# Minibinder mutations against a Pseudogulbenkiania lipoprotein

The target is a lipoprotein from Pseudogulbenkiania.

Target sequence: MKTPPSFLVILTLISLVACGDSPPDASSQFQEQKVAELARQKAEQDKKREQKQAAYLQVVRDSLKDPDSAQFRDLQWSIDHEQYGDSLCGWVNAKNSLGWYVGFHPFAVTAKPLKGSPEGRLILPTEADDSQTQRINLVMLEQAGCGLSLNV

Starting binder: SPPLTPAEKEANFRRAARIFIGLAKEKGEPEFQAKGEALYRSNDPGKAKKLMYLAVDLFDKLQDTGRNTPAEAAKILEVMQLLTAR

Modelled complex:
Amino acid sequence: MKTPPSFLVILTLISLVACGDSPPDASSQFQEQKVAELARQKAEQDKKREQKQAAYLQVVRDSLKDPDSAQFRDLQWSIDHEQYGDSLCGWVNAKNSLGWYVGFHPFAVTAKPLKGSPEGRLILPTEADDSQTQRINLVMLEQAGCGLSLNV
Amino acid sequence: SPPLTPAEKEANFRRAARIFIGLAKEKGEPEFQAKGEALYRSNDPGKAKKLMYLAVDLFDKLQDTGRNTPAEAAKILEVMQLLTAR
Repeated sequence: MKTPPSFLVILTLISLVACGDSPPDASSQFQEQKVAELARQKAEQDKKREQKQAAYLQVVRDSLKDPDSAQFRDLQWSIDHEQYGDSLCGWVNAKNSLGWYVGFHPFAVTAKPLKGSPEGRLILPTEADDSQTQRINLVMLEQAGCGLSLNV
Repeated sequence: SPPLTPAEKEANFRRAARIFIGLAKEKGEPEFQAKGEALYRSNDPGKAKKLMYLAVDLFDKLQDTGRNTPAEAAKILEVMQLLTAR
């Protein structure tokens, strides 16, 4: 029967520190806690970013004839626009009412609405628009900070 | 080609503002008309950018209310092109 005085060592710290592994120093434990805290903060920020992007993409889906068919490409953020706030830029392809994919079209979703419409957060040229309206919408995408998504 | 001079940019702004103001008046948009007139008279160094935002907002309103015809779209596009000329 081994009688290591482990509990007695706890009461008399000097004599039992030498019997086992040295306790981790407080500096090492503090650094590990700091790393873990930063990792939790990053994970929370990543989750908030993903939730924000999902909400912005829902604005696009809500405008479509077939929201569940939506395919998205080349998503980019335009941050801190003086007029529109943060904008999500990208390309969307979805089915029309006849069940056909209409091809990828550029879009922007702004944080602040455009005046004139309660849903005025979306800039999305459609195939139903005339050529001048499509050109105007492309200028509007550039003004929202989404010009880079047009260079594909 | 050489970039536009300050005088040429000012002339483009004044023309763009006149087109915008005329369109706002024609379409019965007195708030847009008044804002365009205030920019036309101002010495604000940001006036061209502010007129661009007004052009975007007026176009959005005309489109939302079904008042956007090819003639109105052409005027908005001319305003935008004058304000973005380099």

None of these binders has been made or tested, so every structure and binding effect here is a prediction.

## K49E

Binder K49, on helix 3, lies against target E82 and forms a salt bridge with it. Replacing it with glutamate is predicted to diminish binding. The variant cannot be placed reliably on the target, plausibly because an attractive charge pair becomes a repulsive one. The starting binder remains the parent, the design on which the next variant is built.

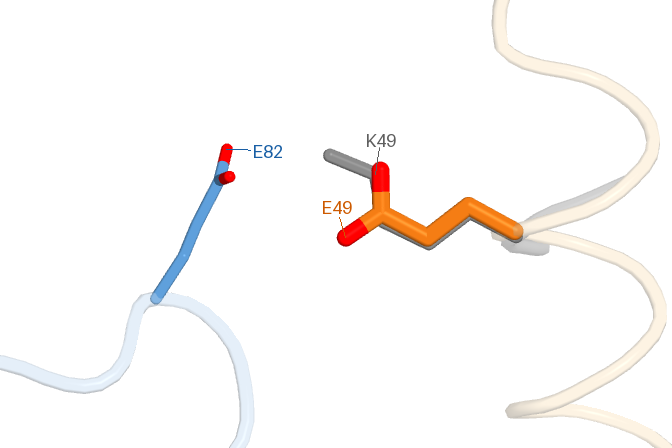
K49E beside target E82, with the old side chain in gray, the new one in orange and the target in blue. Dashes in these pictures mark polar contacts in a single prediction; some don't hold up in repeat predictions, and the text doesn't count them.

## Y53N+V56T+K61D

On binder helix 3, Y53 touches target H81, E82 and Q83 and hydrogen-bonds to E82, while V56 meets target M140 and K61 meets target G116. The variant scores above the parent and replaces it.

The binder shifts on the target. N53 hydrogen-bonds to target Q83 and touches L114, T56 grazes target Y84, R121 and M140, and D61 has no stable partner. Binder D60 gains a salt bridge to target R121 and binder N68 a hydrogen bond to target T133, while hydrogen bonds to the target backbone at K115 and S117 disappear. A smaller residue at 53 may permit a better fit, but no single mutation can be credited.

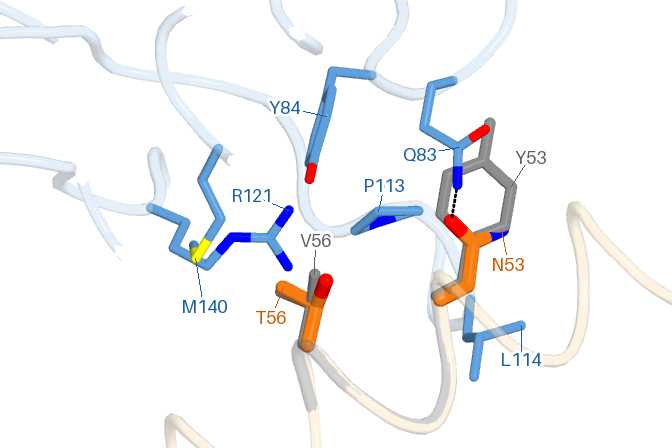
Y53N and V56T near target Q83, Y84, L114 and M140, with the old binder superimposed on the new pose.

## D57E+P70I

Binder D57 touches target L114 and pairs with R121; binder P70, on helix 4, only brushes target D130 and Q132. The calculation strongly disfavors this variant and finds no reliable binding arrangement. The longer acid may fit poorly, or losing proline may alter the start of helix 4. Neither mutation is kept.

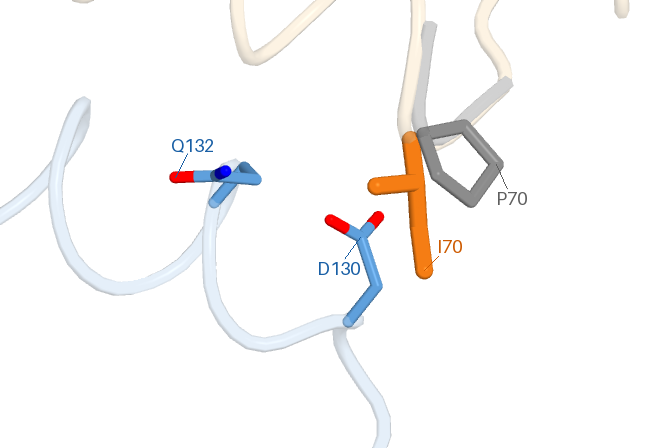
P70I near target D130 and Q132, with the variant superimposed on the parent's pose.

## D57E+F59I+Q81N

Binder D57 contacts target L114 and R121, F59 rests against T133, I136 and M140 on a target helix, and binder Q81 skims target R135. The variant scores far below the parent.

E57 still touches target L114 but lacks the salt bridge, I59 hardly reaches target I136, and N81 grazes target V139. Losing both a charge pair and the ring's broad hydrophobic contact probably contributes, in unknown proportions.

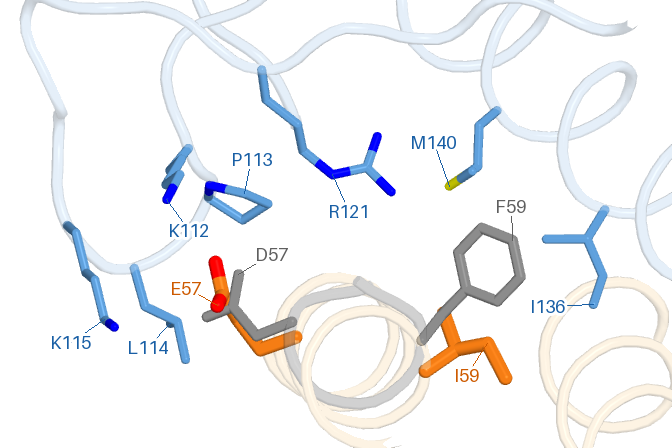
F59I and D57E with target L114, R121, I136 and M140.

## K50Q

Binder K50 sits on helix 3 with no lasting target contact. With glutamine here, predicted binding is essentially unchanged. Q50 does not engage the target either, which may explain the tolerance, although the hydrogen bond from binder N53 to target Q83 and the contact of binder T84 with target Q143 are lost. The parent stays.

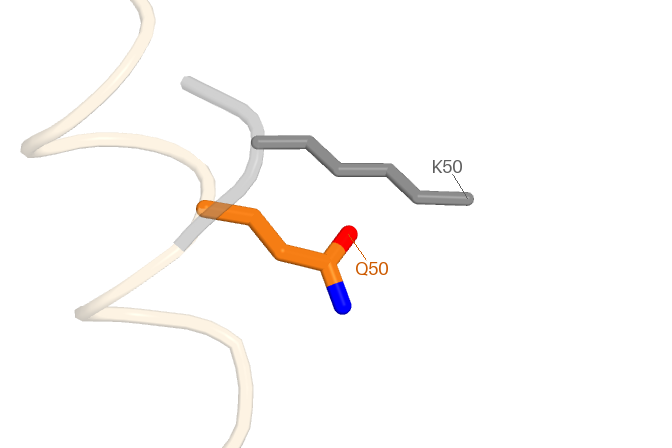
K50Q on the binder, with no target residue close enough to show.

## F59Y

This mutation adds a hydroxyl to binder F59, whose ring lies on target T133, I136 and M140. It is expected to reduce affinity.

Y59 retains target I136 and M140 but loses T133. The binder also loses its N68 hydrogen bond and its packing against target L114 and Q143. A polar hydroxyl may sit awkwardly on this largely nonpolar patch in the current parent, which keeps F59.

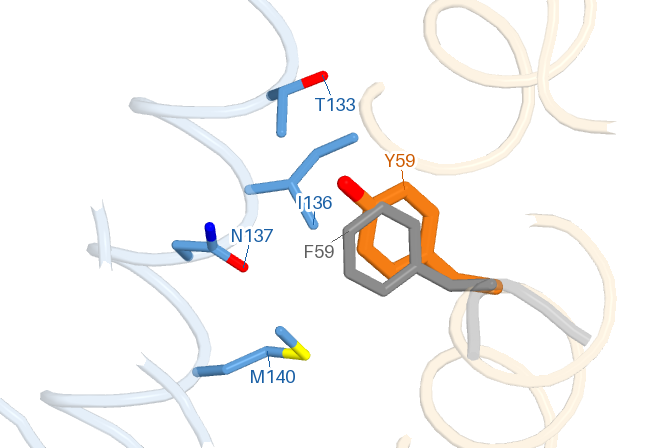
F59Y with target T133, I136, N137 and M140.

## L54M

Binder L54, on helix 3, makes only glancing contact with target L114. The methionine variant scores level with the parent and is not kept. M54 has no persistent partner, and binder D57 stops touching target L114. Position 54 seems peripheral enough that either hydrophobic side chain serves.

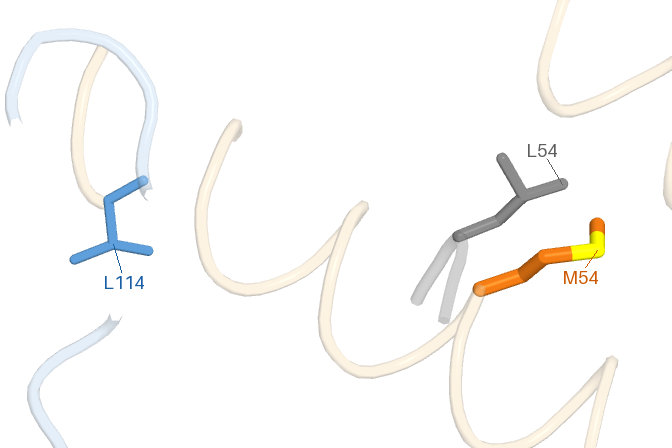
L54M near target L114.

## K50Q+A55L

Neither K50 nor A55, both on binder helix 3, holds a contact with the target. The predicted effect of mutating them together is neutral. Q50 and L55 also stay clear of the target, suggesting that the extra bulk at 55 is accommodated without adding anything to the interface. The parent is unchanged.

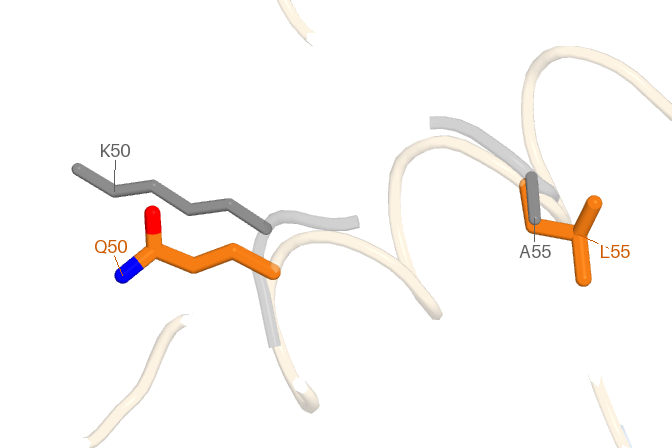
K50Q and A55L, with no target residue near enough to draw.

## A73L+A74D+L77Q

On binder helix 4, A73 touches target Q132, A74 brushes the same residue, and L77 lies against target R135 and I136. The predicted effect is strongly negative.

No dependable complex emerges, so the new contacts are unknown. Leucine at 73 could crowd the target, aspartate at 74 could destabilize the helix, and glutamine at 77 puts a polar group where a hydrophobic one sat. Any of these might be responsible.

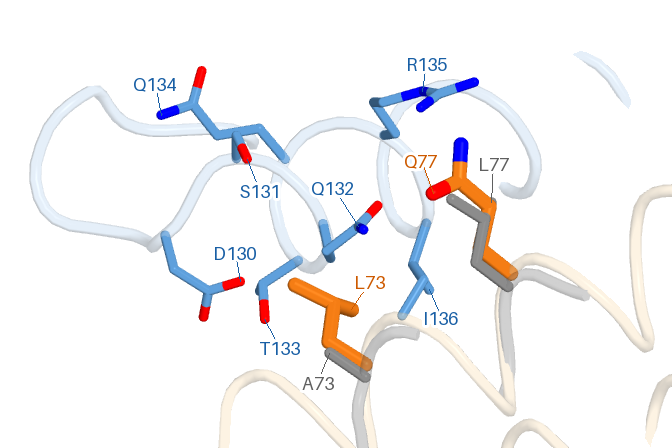
L77Q and A73L near target Q132, R135 and I136, with the variant overlaid on the parent's pose.

## D57H

Here binder D57, which touches target L114 and forms a salt bridge with R121, is mutated alone. The calculation disfavors histidine.

H57 still meets target L114 and hydrogen-bonds to the backbone of target P113, but the salt bridge is gone, as is the contact between binder T84 and target Q143. The new hydrogen bond apparently does not make up for the lost acid near target R121.

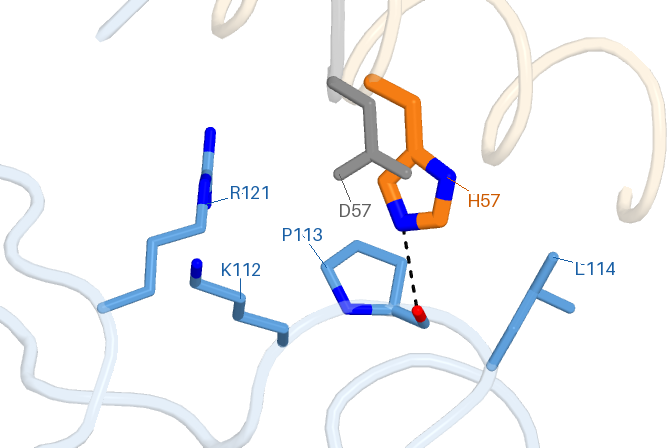
D57H with target K112, P113, L114 and R121.

## N68Y

Binder N68, in the loop between helices 3 and 4, hydrogen-bonds to target T133. Tyrosine here is predicted to boost binding, and the variant becomes the parent.

Y68 preserves the hydrogen bond and also lies against target T133, while binder T56 gains a hydrogen bond to target Y84. The likely advantage is that the ring adds contact surface without giving up the polar interaction.

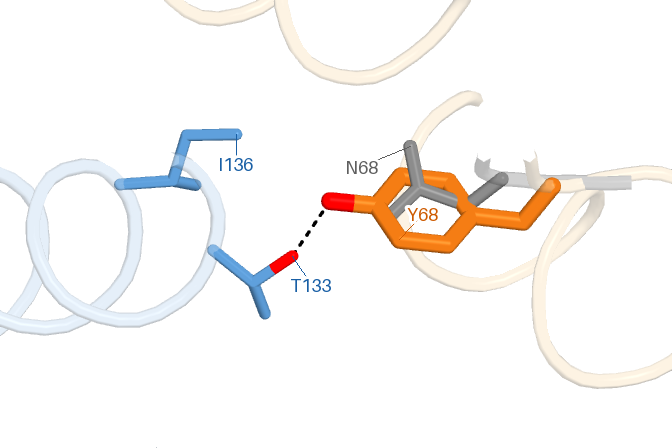
N68Y with target T133 and I136.

## N53D+L77A

Binder N53 hydrogen-bonds to target Q83, and binder L77 spans target Q132, R135 and I136. Together the mutations are expected to reduce affinity sharply.

The binder moves on the target. D53 still hydrogen-bonds to target Q83 and touches L114, whereas A77 reaches only target R135. Lost hydrophobic packing on target I136 is a plausible cause, though the added charge at 53 may also matter.

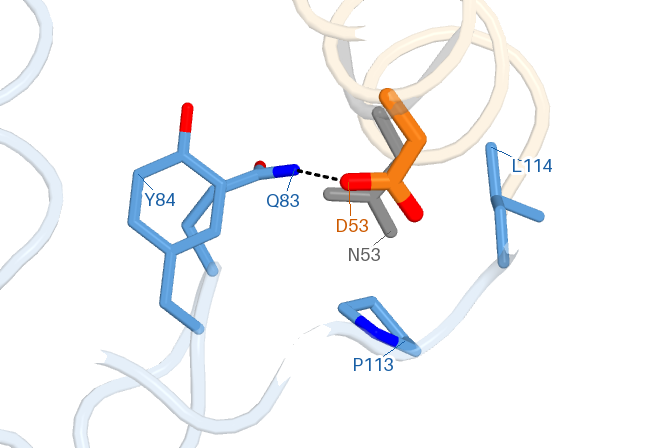
N53D with target Q83, Y84, P113 and L114.

## K27Q+F59Y+D60W

Binder K27, on helix 1, has no stable target contact; F59 covers target T133, I136 and M140; and D60 pairs with target R121. The variant scores about the same as the parent, which is retained.

Q27 stays off the target. Y59 touches target I136 and M140 and hydrogen-bonds to N137, and W60 trades the salt bridge for packing against target Y84, R121, I123 and M140. Other helix 3 contacts rearrange. Since F59Y alone is disfavored in an earlier parent, gains and losses may be cancelling here.

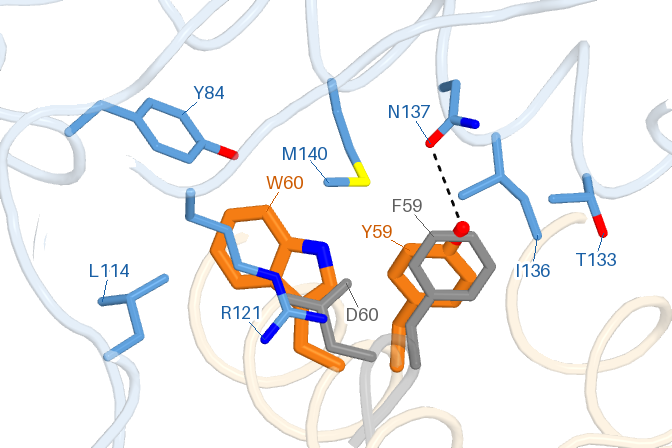
F59Y and D60W with target Y84, R121, I136, N137 and M140.

## A11E+D60W

Binder A11, on helix 1, does not engage the target, while D60 forms its salt bridge with target R121. No appreciable change in affinity is expected, and the parent stays.

E11 finds no partner. W60 lies across target L114, R121, I123 and M140, and binder D64 takes over the pairing with R121. Several contacts are lost, including a hydrogen bond from the backbone of binder K49 to target Q83, which may offset the tryptophan's larger footprint.

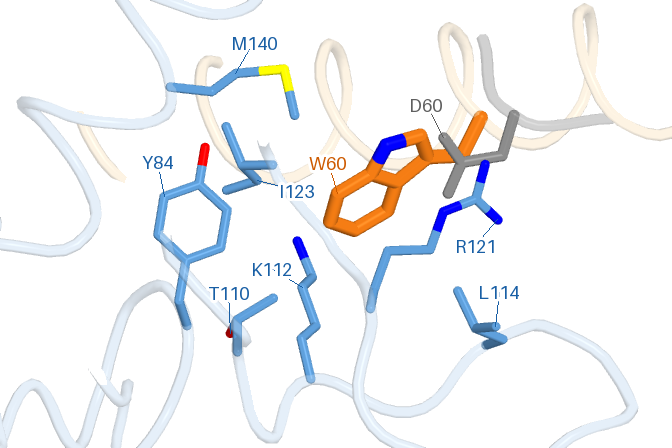
D60W among target L114, R121, I123 and M140.

## K35Y+Y68A

Binder K35, on helix 2, has no regular target partner, whereas Y68 both touches and hydrogen-bonds to target T133. This pair is predicted to diminish binding greatly.

The variant has no well-defined position on the target. Alanine can supply neither the ring nor the hydroxyl, so Y68A is the likelier cause, in keeping with the N68Y result. An effect of K35Y cannot be excluded.

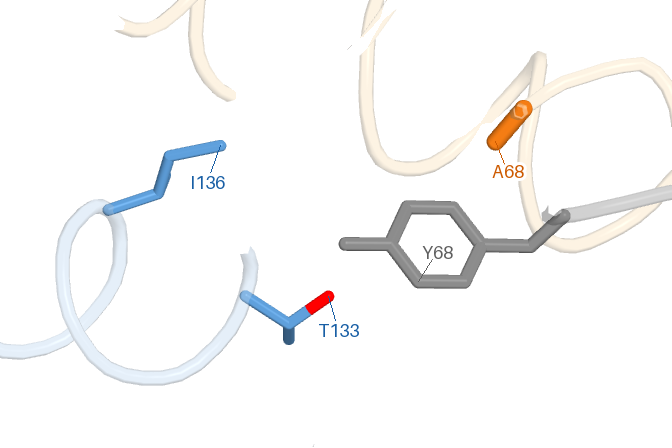
Y68A with target T133 and I136.

## L58F+D60W

On binder helix 3, L58 makes no sustained target contact and D60 pairs with target R121. The calculation favors this variant, making it the new parent.

W60 settles against target L114, R121 and I123, binder D64 again picks up the salt bridge, and binder T56 packs against target Y84 instead of R121. F58 has no stable target contact. A11E+D60W makes similar contacts without a gain, so these do not fully explain the result. F58 might brace the binder internally, but it is never tried alone.

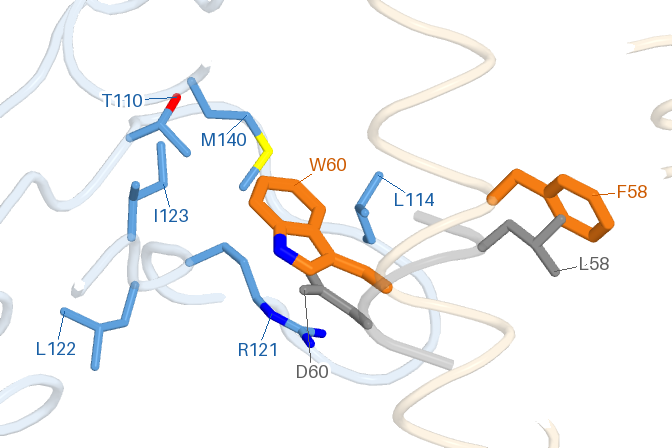
D60W and L58F with target T110, L114, R121, I123 and M140.

## A74Q+I76V+M80L

On binder helix 4, A74 grazes target Q132, I76 touches target I136, and M80 lies on target I136 and M140. The variant scores far below the parent.

Q74 now touches target Q132, V76 keeps target I136, and L80 moves to target V139. Binder W60 gains target T110, but binder K49 and L77 lose their packing on target E82 and Q132, respectively. Shorter side chains at 76 and 80 may cover the hydrophobic patch less well, though the mutations' effects cannot be separated.

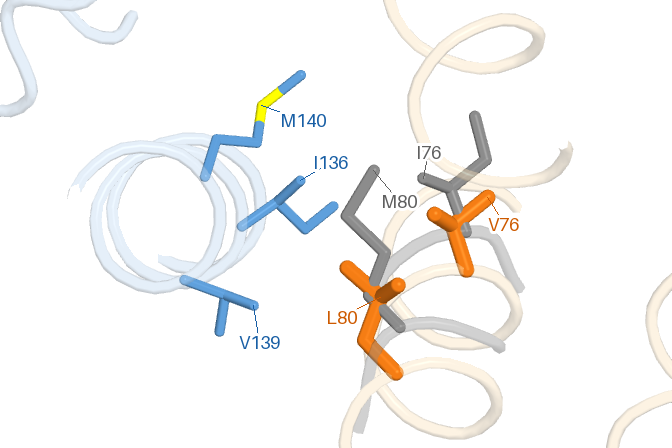
M80L and I76V with target I136, V139 and M140.

## Y53N+V56T+L58F+D60W+K61D+N68Y

The best design overall is the L58F+D60W variant, which also carries Y53N+V56T+K61D and N68Y. It scores far above the starting binder, and its interface is predicted with confidence.

Final binder: SPPLTPAEKEANFRRAARIFIGLAKEKGEPEFQAKGEALYRSNDPGKAKKLMNLATDFFWDLQDTGRYTPAEAAKILEVMQLLTAR

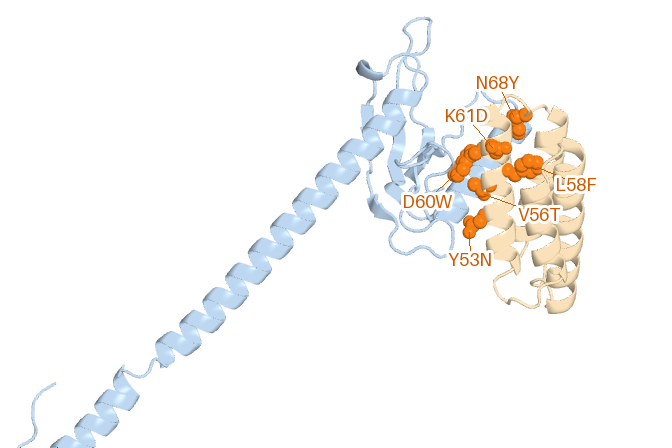
The whole final complex, with the target in pale blue, the binder in pale orange and side chains that differ from the start as orange spheres.

## What this target wants from a binder

The predictions favor hydrophobic cover for target I136 and M140, supplied by binder F59, I76, L77 and M80. Phenylalanine is preferred to tyrosine at 59 when that is the only change. Nearby, tyrosine at binder position 68 offers target T133 both packing and a hydrogen bond.

At the target loop from E82 to Y84, the favored designs keep lysine at 49 beside the acid and use small polar residues, N53 and T56, to hydrogen-bond to target Q83 and Y84. Target L114, R121 and I123 accept tryptophan at 60, with a predicted gain seen only alongside F58. Binder acids meet the target's basic residues: in the final design D64 pairs with target R121 and D61 with target K115, while D57 rests on target L114.

The predictions argue against an acid at binder position 49 and histidine at 57. Combinations that shrink the side chains at 59, 68, 76, 77 or 80, make 77 polar, or lengthen D57 to glutamate all score far lower, although individual blame is uncertain. The mutations tried at binder positions 11, 27, 50, 54 and 55, which have little or no target contact, appear only in variants with no predicted benefit.